# An antibody Fv against the helical face of Alba

The surface covered by this antibody Fv was largely helical, a patch of hydrophobic side chains bordered by charged and polar ones. It belonged to Alba, a DNA/RNA-binding protein of Archaea. Every structure and binding outcome described here was predicted by computation, and none was measured.

Target sequence: MNYVVACLTFFNTGANEICIKARGRSISRAVDTVELLRRAFLKGLGLKQIKIGTEEITQEEGRKSNVSTIEITVAKTESKCNLFGNF

Starting design: VH: QVQLQQSGAELMKPGASVKISCKSTGYTFTDYYMEWIKQRPGHGLEWIGEIFARFNIINYNEKFKGKATFTADTSSNTAYMQLSSLTFEDSAVYYCARADISYLDPPIDYWGQGTSVTVSS VL: DIVMTQSPSSLSASLGGRVTITCKASQDVYDYVGWYQHRPGKGPRLLIHYTSTLAPGIPSRFSGGGSGRDYSFNISNLEPEDIATYYCLQNYYPRTFGGGTKLEIK

Predicted complex (target, then binder):
């Protein structure tokens, strides 16, 4: 799946803001996606907010573990957040 | 199997306009940037700009704004570059090429064969 | 714009030998450097991207390295088909090429 194309699809359908959510190993891919969007596609795209945190997840055997999280909000102008996804 | 097939050589007069085509086969045209590059004889390569046809996103090198215009036809998988108000300095070989946006450095990975444009009186 | 200063502008080397070409960027380009082979009458060919990653089908006698502003490209075991002009390209936007290196093999 091409995450850059997915984000661009949301903006092309009228969104002015998206939230990119990722956890664990997907955090690097989320940052990479935002950086490429800003550098190569939407030069005026603002970095509105970055939230970091910890989330407890339940594994197959019922074990619980903690995983790092990030939420990156990017915007062209003003609008509501329209993108949710695990990277 | 990826191929970028460019239109043929052009002999032009100063002040005219020319349109170069670049037809893509062997890949999904709308998933890649199309790049345009200029090479003058005795000079190196110069990036003109790029178009992402799926959303008509266009980046021009500032030096070529007003000189080059990019369009694309997604039904024929063909990108176009028009050069306006031709001068002797526009005489060059022009390449189309694609860039793979699945990489962070979006490499230009496949190139067309080049189109020679000659501007003379 | 980011200037890529490529050295040398030309060189000659023997079959089976080794050559090194360098590019110095006017600022950090974060390893977003590619290396291209350009034979006359053909379109350029991608050899290396992201400083050191070989493009598909490119033999390992081609290699690249560097970081920050300083990047290098090597060809070992030179073959007759290596006669070409070589370019670096930085992709940190706007994309800029080095001035090129014309390689002759004697």
């Amino acid at each position: 799946m091409n995450y850059v194309v997915a984000c661009l699809t949301f903006f092309n359908t009228g969104a002015n803001e998206i939230c990119i959510k990722a956890r664990g190993r997907s955090i690097s891919r989320a940052v990479d996606t935002v950086e490429l969007l800003r550098r190569a596609f939407l030069k005026g795209l603002g970095l509105k907010q970055i939230k970091i945190g910890t989330e407890e997840i339940t594994q197959e055997e019922g074990r619980k573990s903690n995983v790092s999280t990030i939420e990156i909000t990017v915007a062209k102008t003003e609008s509501k957040c329209n993108l949710f996804g695990n990277f | 199997q990826v191929q970028l097939q460019q239109s043929g050589a052009e002999l032009m007069k100063p002040g005219a306009s020319v349109k170069i085509s670049c037809k893509s086969t062997g890949y999904t045209f709308t998933d890649y940037y199309m790049e345009w590059i200029k090479q003058r004889p005795g000079h190196g390569l110069e990036w003109i700009g790029e178009i992402f046809a799926r959303f008509n996103i266009i980046n021009y090198n500032e030096k070529f704004k007003g000189k080059a215009t990019f369009t694309a036809d997604t039904s024929s998988n063909t990108a176009y570059m028009q050069l306006s108000s031709l001068t002797f300095e526009d005489s060059a070989v022009y390449y189309c090429a694609r860039a793979d946006i699945s990489y962070l450095d979006p490499p230009i990975d496949y190139w067309g064969q080049g189109t020679s444009v000659t501007v003379s009186s | 714009d980011i200037v890529m200063t490529q050295s040398p502008s030309s060189l000659s080397a023997s079959l089976g030998g080794r050559v090194t070409i360098t590019c110095k960027a006017s600022q950090d380009v974060y390893d977003y450097v590619g290396w291209y082979q350009h034979r006359p009458g053909k379109g350029p060919r991608l050899l290396i991207h992201y400083t050191s990653t070989l493009a598909p089908g490119i033999p390992s006698r081609f290699s690249g390295g560097g970081s920050g502003r300083d990047y290098s490209f090597n060809i070992s075991n030179l073959e007759p088909e290596d006669i070409a002009t070589y370019y670096c390209l930085q992709n940190y936007y706007p994309r800029t090429f080095g001035g090129g290196t014309k390689l002759e093999i004697k």

Residues are numbered sequentially along each chain. Each step made replacements in the reference, the best design up to that point.

## CDR-H3 and its neighbouring loops

Step 1, heavy-chain Pro106Gly + light-chain Tyr32Thr, was predicted to bind far worse than the starting design. The proline had rested on Alba's Leu36 and the tyrosine on its Arg39. The variant could not be placed reliably, but losing both rings plausibly removed contact surface and loosened CDR-H3.

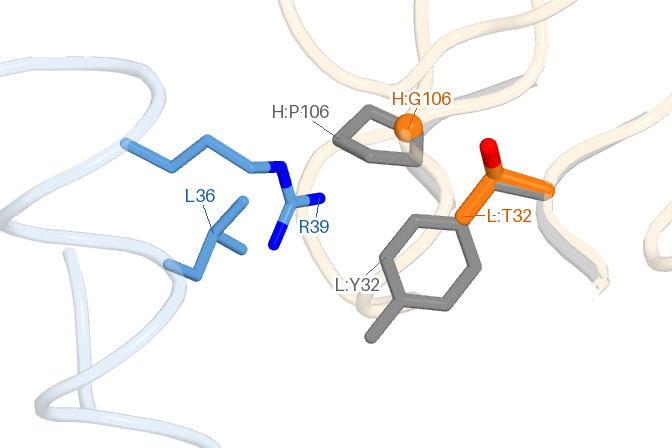
Heavy-chain Pro106Gly + light-chain Tyr32Thr overlaid on the reference pose, with old side chains gray, new ones orange, and Alba's Leu36 and Arg39 blue. Each close-up shows one of several predicted models, with close polar atoms joined by dashes; a bond that most other predictions lack is treated as absent in the text.

With heavy-chain Arg54Tyr + Pro106Ala in step 2, the modelled interaction got much weaker. The arginine had lain against Alba's Val5 and the proline against its Leu36, and no dependable pose remained. Position 106 had again shrunk, though either replacement could have been responsible.

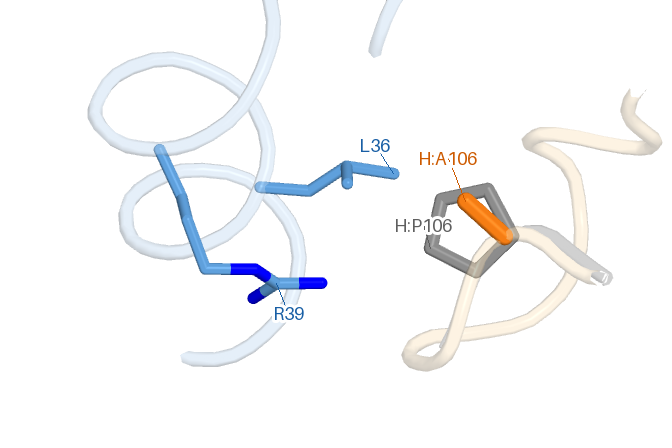
Heavy-chain Pro106Ala overlaid on the reference pose, beside Alba's Leu36 and Arg39.

Step 3, heavy-chain Ile101Leu + Leu104Met, was predicted to bind more weakly. Ile101 had touched Alba's Phe41, while Leu104 had met Alba's Asp32 and hydrogen-bonded through its own backbone to Alba's Arg39. Both positions stayed hydrophobic, so shape may have mattered, but the new contacts were uncertain.

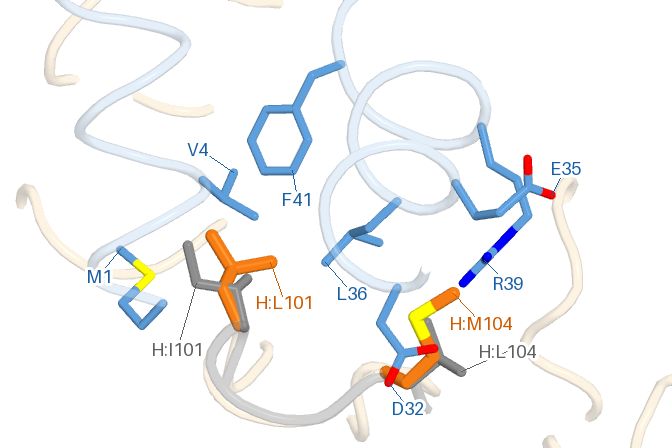
Heavy-chain Ile101Leu + Leu104Met near Alba's Asp32, Leu36, Arg39 and Phe41.

In step 4, light-chain Tyr32Asp + Tyr93Trp weakened the modelled interaction greatly. Both tyrosines had leaned on Alba's Arg39, and Tyr93 also on its Ala40. Aspartate can pair with arginine, but no trustworthy pose showed such a salt bridge.

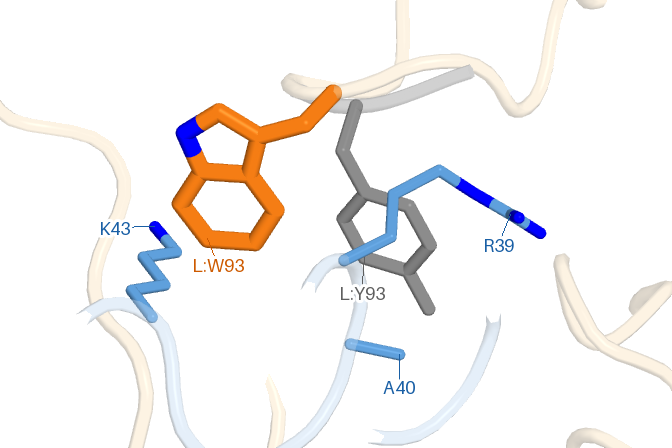
Light-chain Tyr93Trp overlaid on the reference pose, with Alba's Arg39, Ala40 and Lys43.

## The hydrophobic patch and Alba's Arg39

Heavy-chain Phe52Pro, alone in step 5, was predicted to bind far more weakly. The phenylalanine had spanned Alba's Leu8 and Phe41, and without it the Fv's position became doubtful. Proline probably could not cover that patch and may also have distorted CDR-H2.

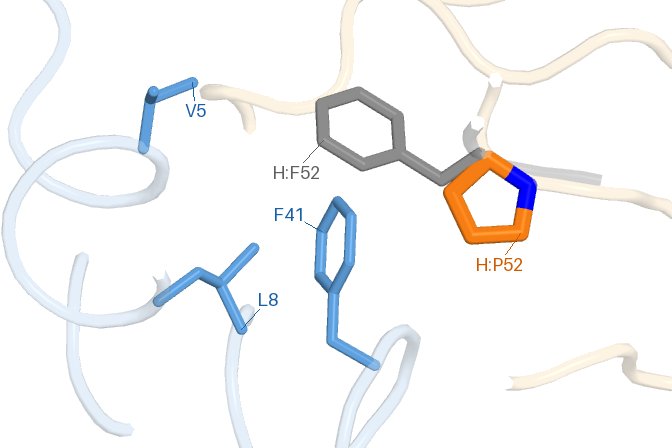
Heavy-chain Phe52Pro overlaid on the reference pose, with Alba's Val5, Leu8 and Phe41.

Step 6 introduced light-chain Tyr32Glu + Asn91Asp, and the variant was predicted to bind worse. Tyr32 had lain against Alba's Arg39, which Asn91 only grazed. The new arrangement was unresolved, but added negative charge apparently did not make up for the lost ring.

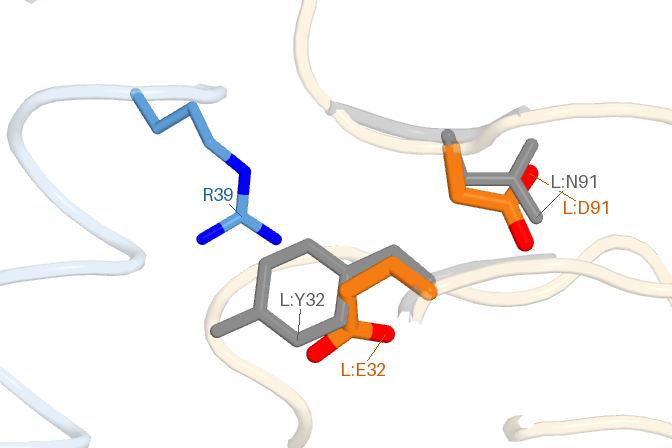
Light-chain Tyr32Glu + Asn91Asp overlaid on the reference pose, beside Alba's Arg39.

After heavy-chain Ile57Phe + Asn59Asp in step 7, the modelled interaction was far weaker. Ile57 had contacted Alba's Leu8 and Phe41, and Asn59 had hydrogen-bonded to the backbone of its Ala40. Without a reliable pose, crowding by the ring and loss of the amide donor were both possible causes.

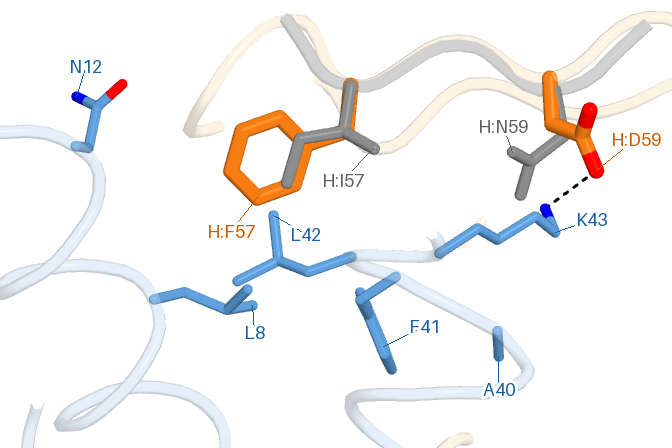
Heavy-chain Ile57Phe + Asn59Asp near Alba's Leu8, Ala40, Phe41 and Lys43.

Step 8, light-chain Tyr32Ser + Tyr92Asp, was predicted to bind much worse. It removed two rings from around Alba's Arg39 and left the binding geometry unclear. Aromatic faces suit arginine's flat, charged group, and short polar side chains probably could not stand in for them.

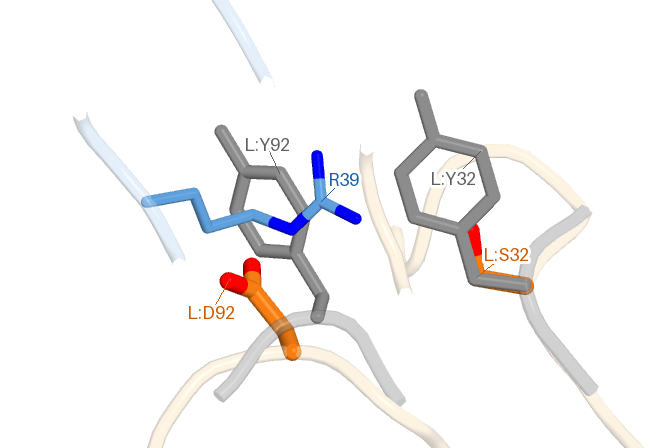
Light-chain Tyr32Ser + Tyr92Asp overlaid on the reference pose, beside Alba's Arg39.

Heavy-chain Ile101Ala + light-chain Tyr93Phe, in step 9, made the modelled interaction much weaker. The isoleucine had reached Alba's Phe41, and the tyrosine its Arg39 and Ala40. Hydrophobic bulk and a hydroxyl were lost together, and no convincing pose helped to separate their effects.

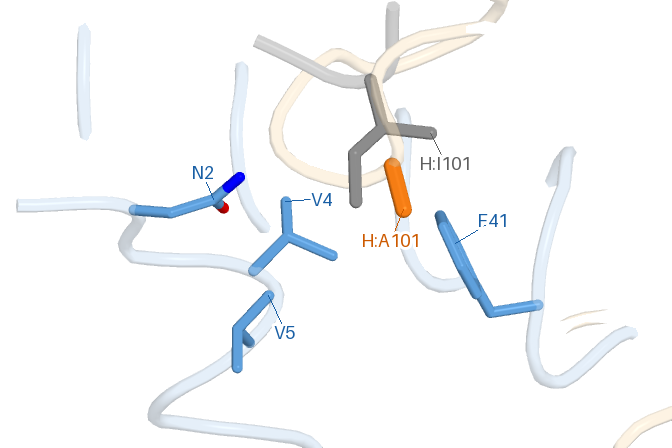
Heavy-chain Ile101Ala overlaid on the reference pose, with Alba's Asn2, Val4, Val5 and Phe41.

In step 10, light-chain Tyr92Leu was predicted to bind far worse. The tyrosine had pressed against Alba's Arg39, whereas the leucine's contacts could not be established. This single replacement suggested that hydrophobicity alone did not suffice there. The starting design remained the reference.

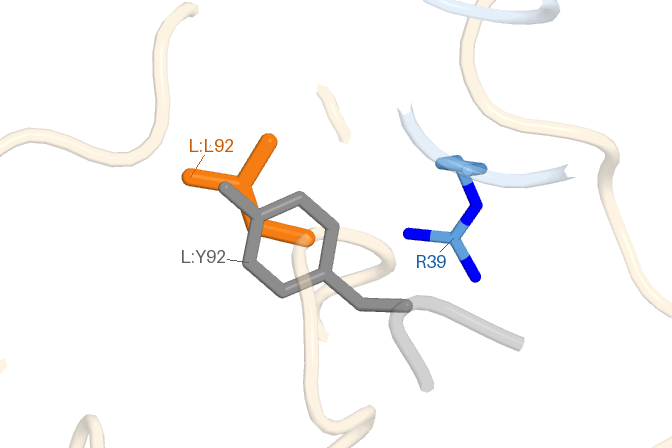
Light-chain Tyr92Leu beside Alba's Arg39.

## CDR-H3 along Alba's Asp32 and Leu36

Step 11, heavy-chain Leu104Phe, was predicted to bind more tightly and became the reference. Phenylalanine kept the contact with Alba's Asp32 and the backbone hydrogen bond to its Arg39, and also reached its Leu36. The added nonpolar contact may have accounted for the gain.

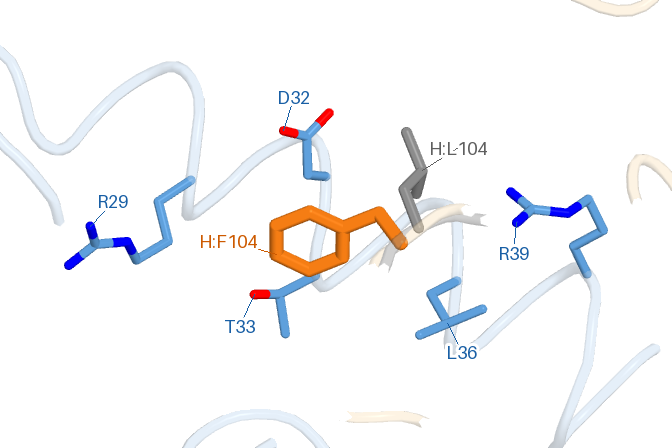
Heavy-chain Leu104Phe near Alba's Asp32, Leu36 and Arg39.

With heavy-chain Ser102Thr + Pro106Tyr in step 12, the modelled interaction got stronger, and both replacements were carried forward. Ser102 had made no lasting contact, while threonine brushed Alba's Asn2. Tyr106 retained proline's contact with Alba's Leu36 and extended to its Ala40. Proline was therefore dispensable, and coverage of the helix may have mattered more than rigidity, although neither replacement was tested alone.

Elsewhere, heavy-chain Phe52 gained contact with Alba's Val5, heavy-chain Ile101 met its Asn2, and heavy-chain Asn59 hydrogen-bonded to its Lys43. Light-chain Tyr93 lost touch with Alba's Ala40.

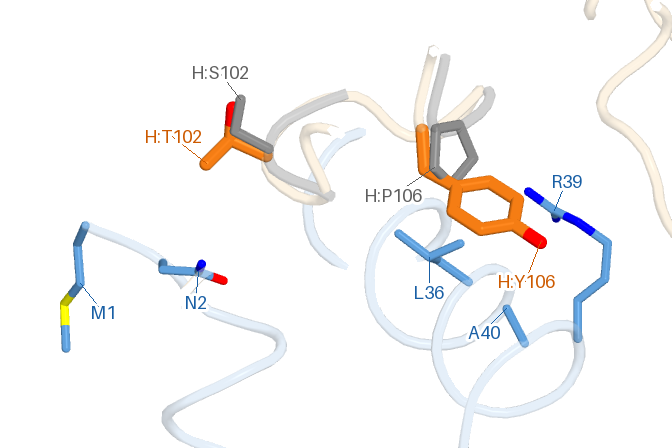
Heavy-chain Ser102Thr + Pro106Tyr near Alba's Asn2, Leu36 and Ala40.

## The aromatic residues outside CDR-H3

Step 13, heavy-chain Phe55Tyr + light-chain Tyr92Thr, was predicted to bind far more weakly than the new reference. Phe55 had covered Alba's Leu8, Thr9 and Asn12. Tyr92 had rested on Alba's Arg39, by now also hydrogen-bonding to it through its own backbone. The variant's placement was uncertain. Losing the ring at 92 echoed step 10, but the added hydroxyl at 55 could also have contributed.

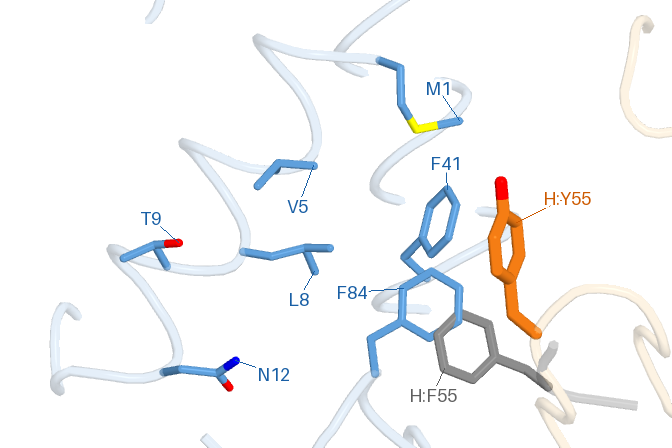
Heavy-chain Phe55Tyr near Alba's Leu8, Thr9 and Asn12.

In step 14, heavy-chain Tyr33Phe + light-chain Tyr93Trp was predicted to bind worse. Phe33 still touched Alba's Ala40 and Phe41 but lost the hydrogen bond to the Ala40 backbone. Trp93 kept the tyrosine's contacts with Alba's Arg39 and Lys43 but not its hydrogen bond to that lysine, and heavy-chain Asn59 lost its bond to the lysine too. Since the packing survived, the missing hydrogen bonds were the likely cause.

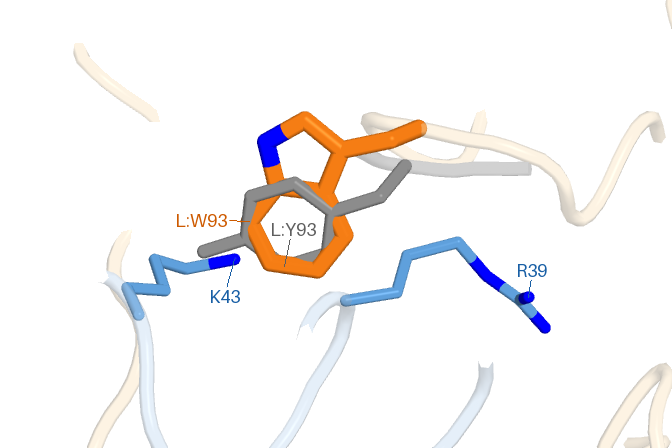
Light-chain Tyr93Trp beside Alba's Arg39 and Lys43.

Step 15 brought heavy-chain Glu50Lys + Phe55Leu, and the modelled interaction got far weaker. Glu50 had only skimmed Alba's Ala40, while Phe55 had lain across its Leu8, Thr9 and Asn12. No credible pose emerged, leaving the charge reversal and the smaller side chain as candidate explanations.

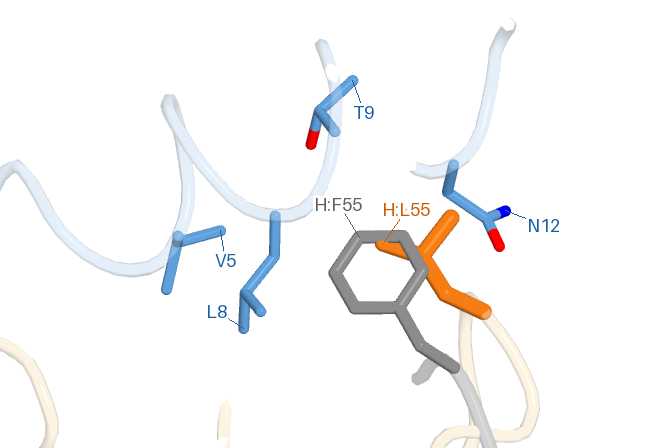
Heavy-chain Phe55Leu near Alba's Val5, Leu8, Thr9 and Asn12.

## The middle of CDR-H3

Heavy-chain Phe104Pro, in step 16, was predicted to bind better and was kept. In the reference, Phe104 touched Alba's Asp32 but no longer its Leu36. Proline preserved that Asp32 contact and the backbone hydrogen bond to Alba's Arg39, so the contacts did not explain the gain. It may have steadied the loop in its bound shape.

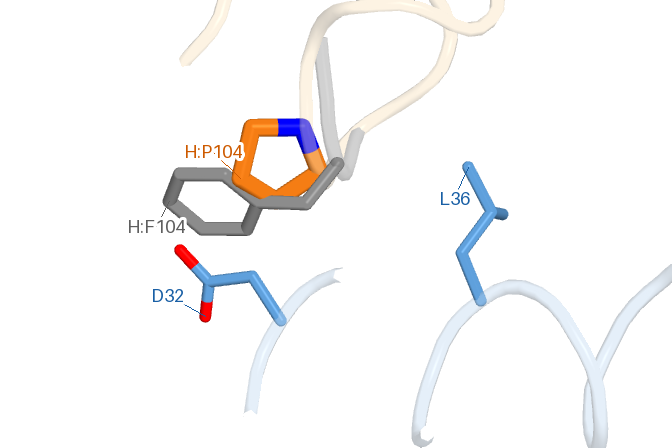
Heavy-chain Phe104Pro beside Alba's Asp32 and Leu36.

## The whole interface

The best design carried heavy-chain Ser102Thr + Leu104Pro + Pro106Tyr, all in CDR-H3. It had a confidently modelled interface and was predicted to bind far better than the starting design.

Final design: VH: QVQLQQSGAELMKPGASVKISCKSTGYTFTDYYMEWIKQRPGHGLEWIGEIFARFNIINYNEKFKGKATFTADTSSNTAYMQLSSLTFEDSAVYYCARADITYPDYPIDYWGQGTSVTVSS VL: DIVMTQSPSSLSASLGGRVTITCKASQDVYDYVGWYQHRPGKGPRLLIHYTSTLAPGIPSRFSGGGSGRDYSFNISNLEPEDIATYYCLQNYYPRTFGGGTKLEIK

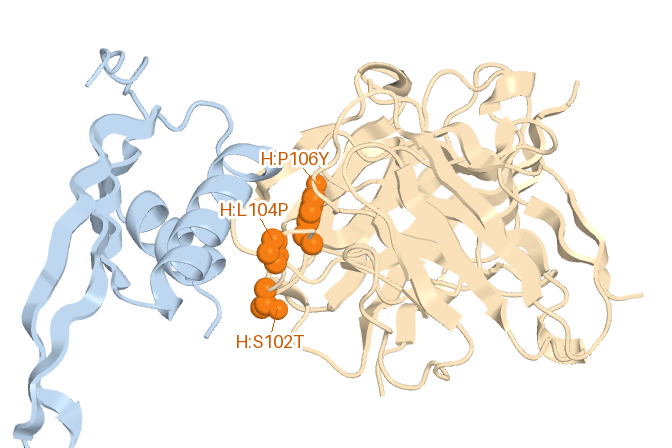
The final complex, with Alba pale blue, the Fv pale orange and side chains that differ from the start as orange spheres.

The predictions favored hydrophobic cover for Alba's Leu8 and Phe41, supplied by heavy-chain Phe52, Phe55, Ile57 and Ile101. Around Alba's Arg39 they favored the aromatic rings of light-chain Tyr32, Tyr92 and Tyr93. Within these groups, only Phe52 and Tyr92 were tested singly. Hydroxyl and amide groups completed the fit, with heavy-chain Tyr33 and Asn59 bonding to Alba's Ala40 backbone, and that asparagine and light-chain Tyr93 to its Lys43.

In CDR-H3, the preferred combination was threonine at 102, proline at 104 with its backbone bond intact, and tyrosine at 106 across Alba's Leu36 and Ala40. The predictions argued against shrinking the side chains over the Leu8 and Phe41 patch, removing hydrogen-bonding groups, or trading the light-chain tyrosines for acids simply because the target offered an arginine.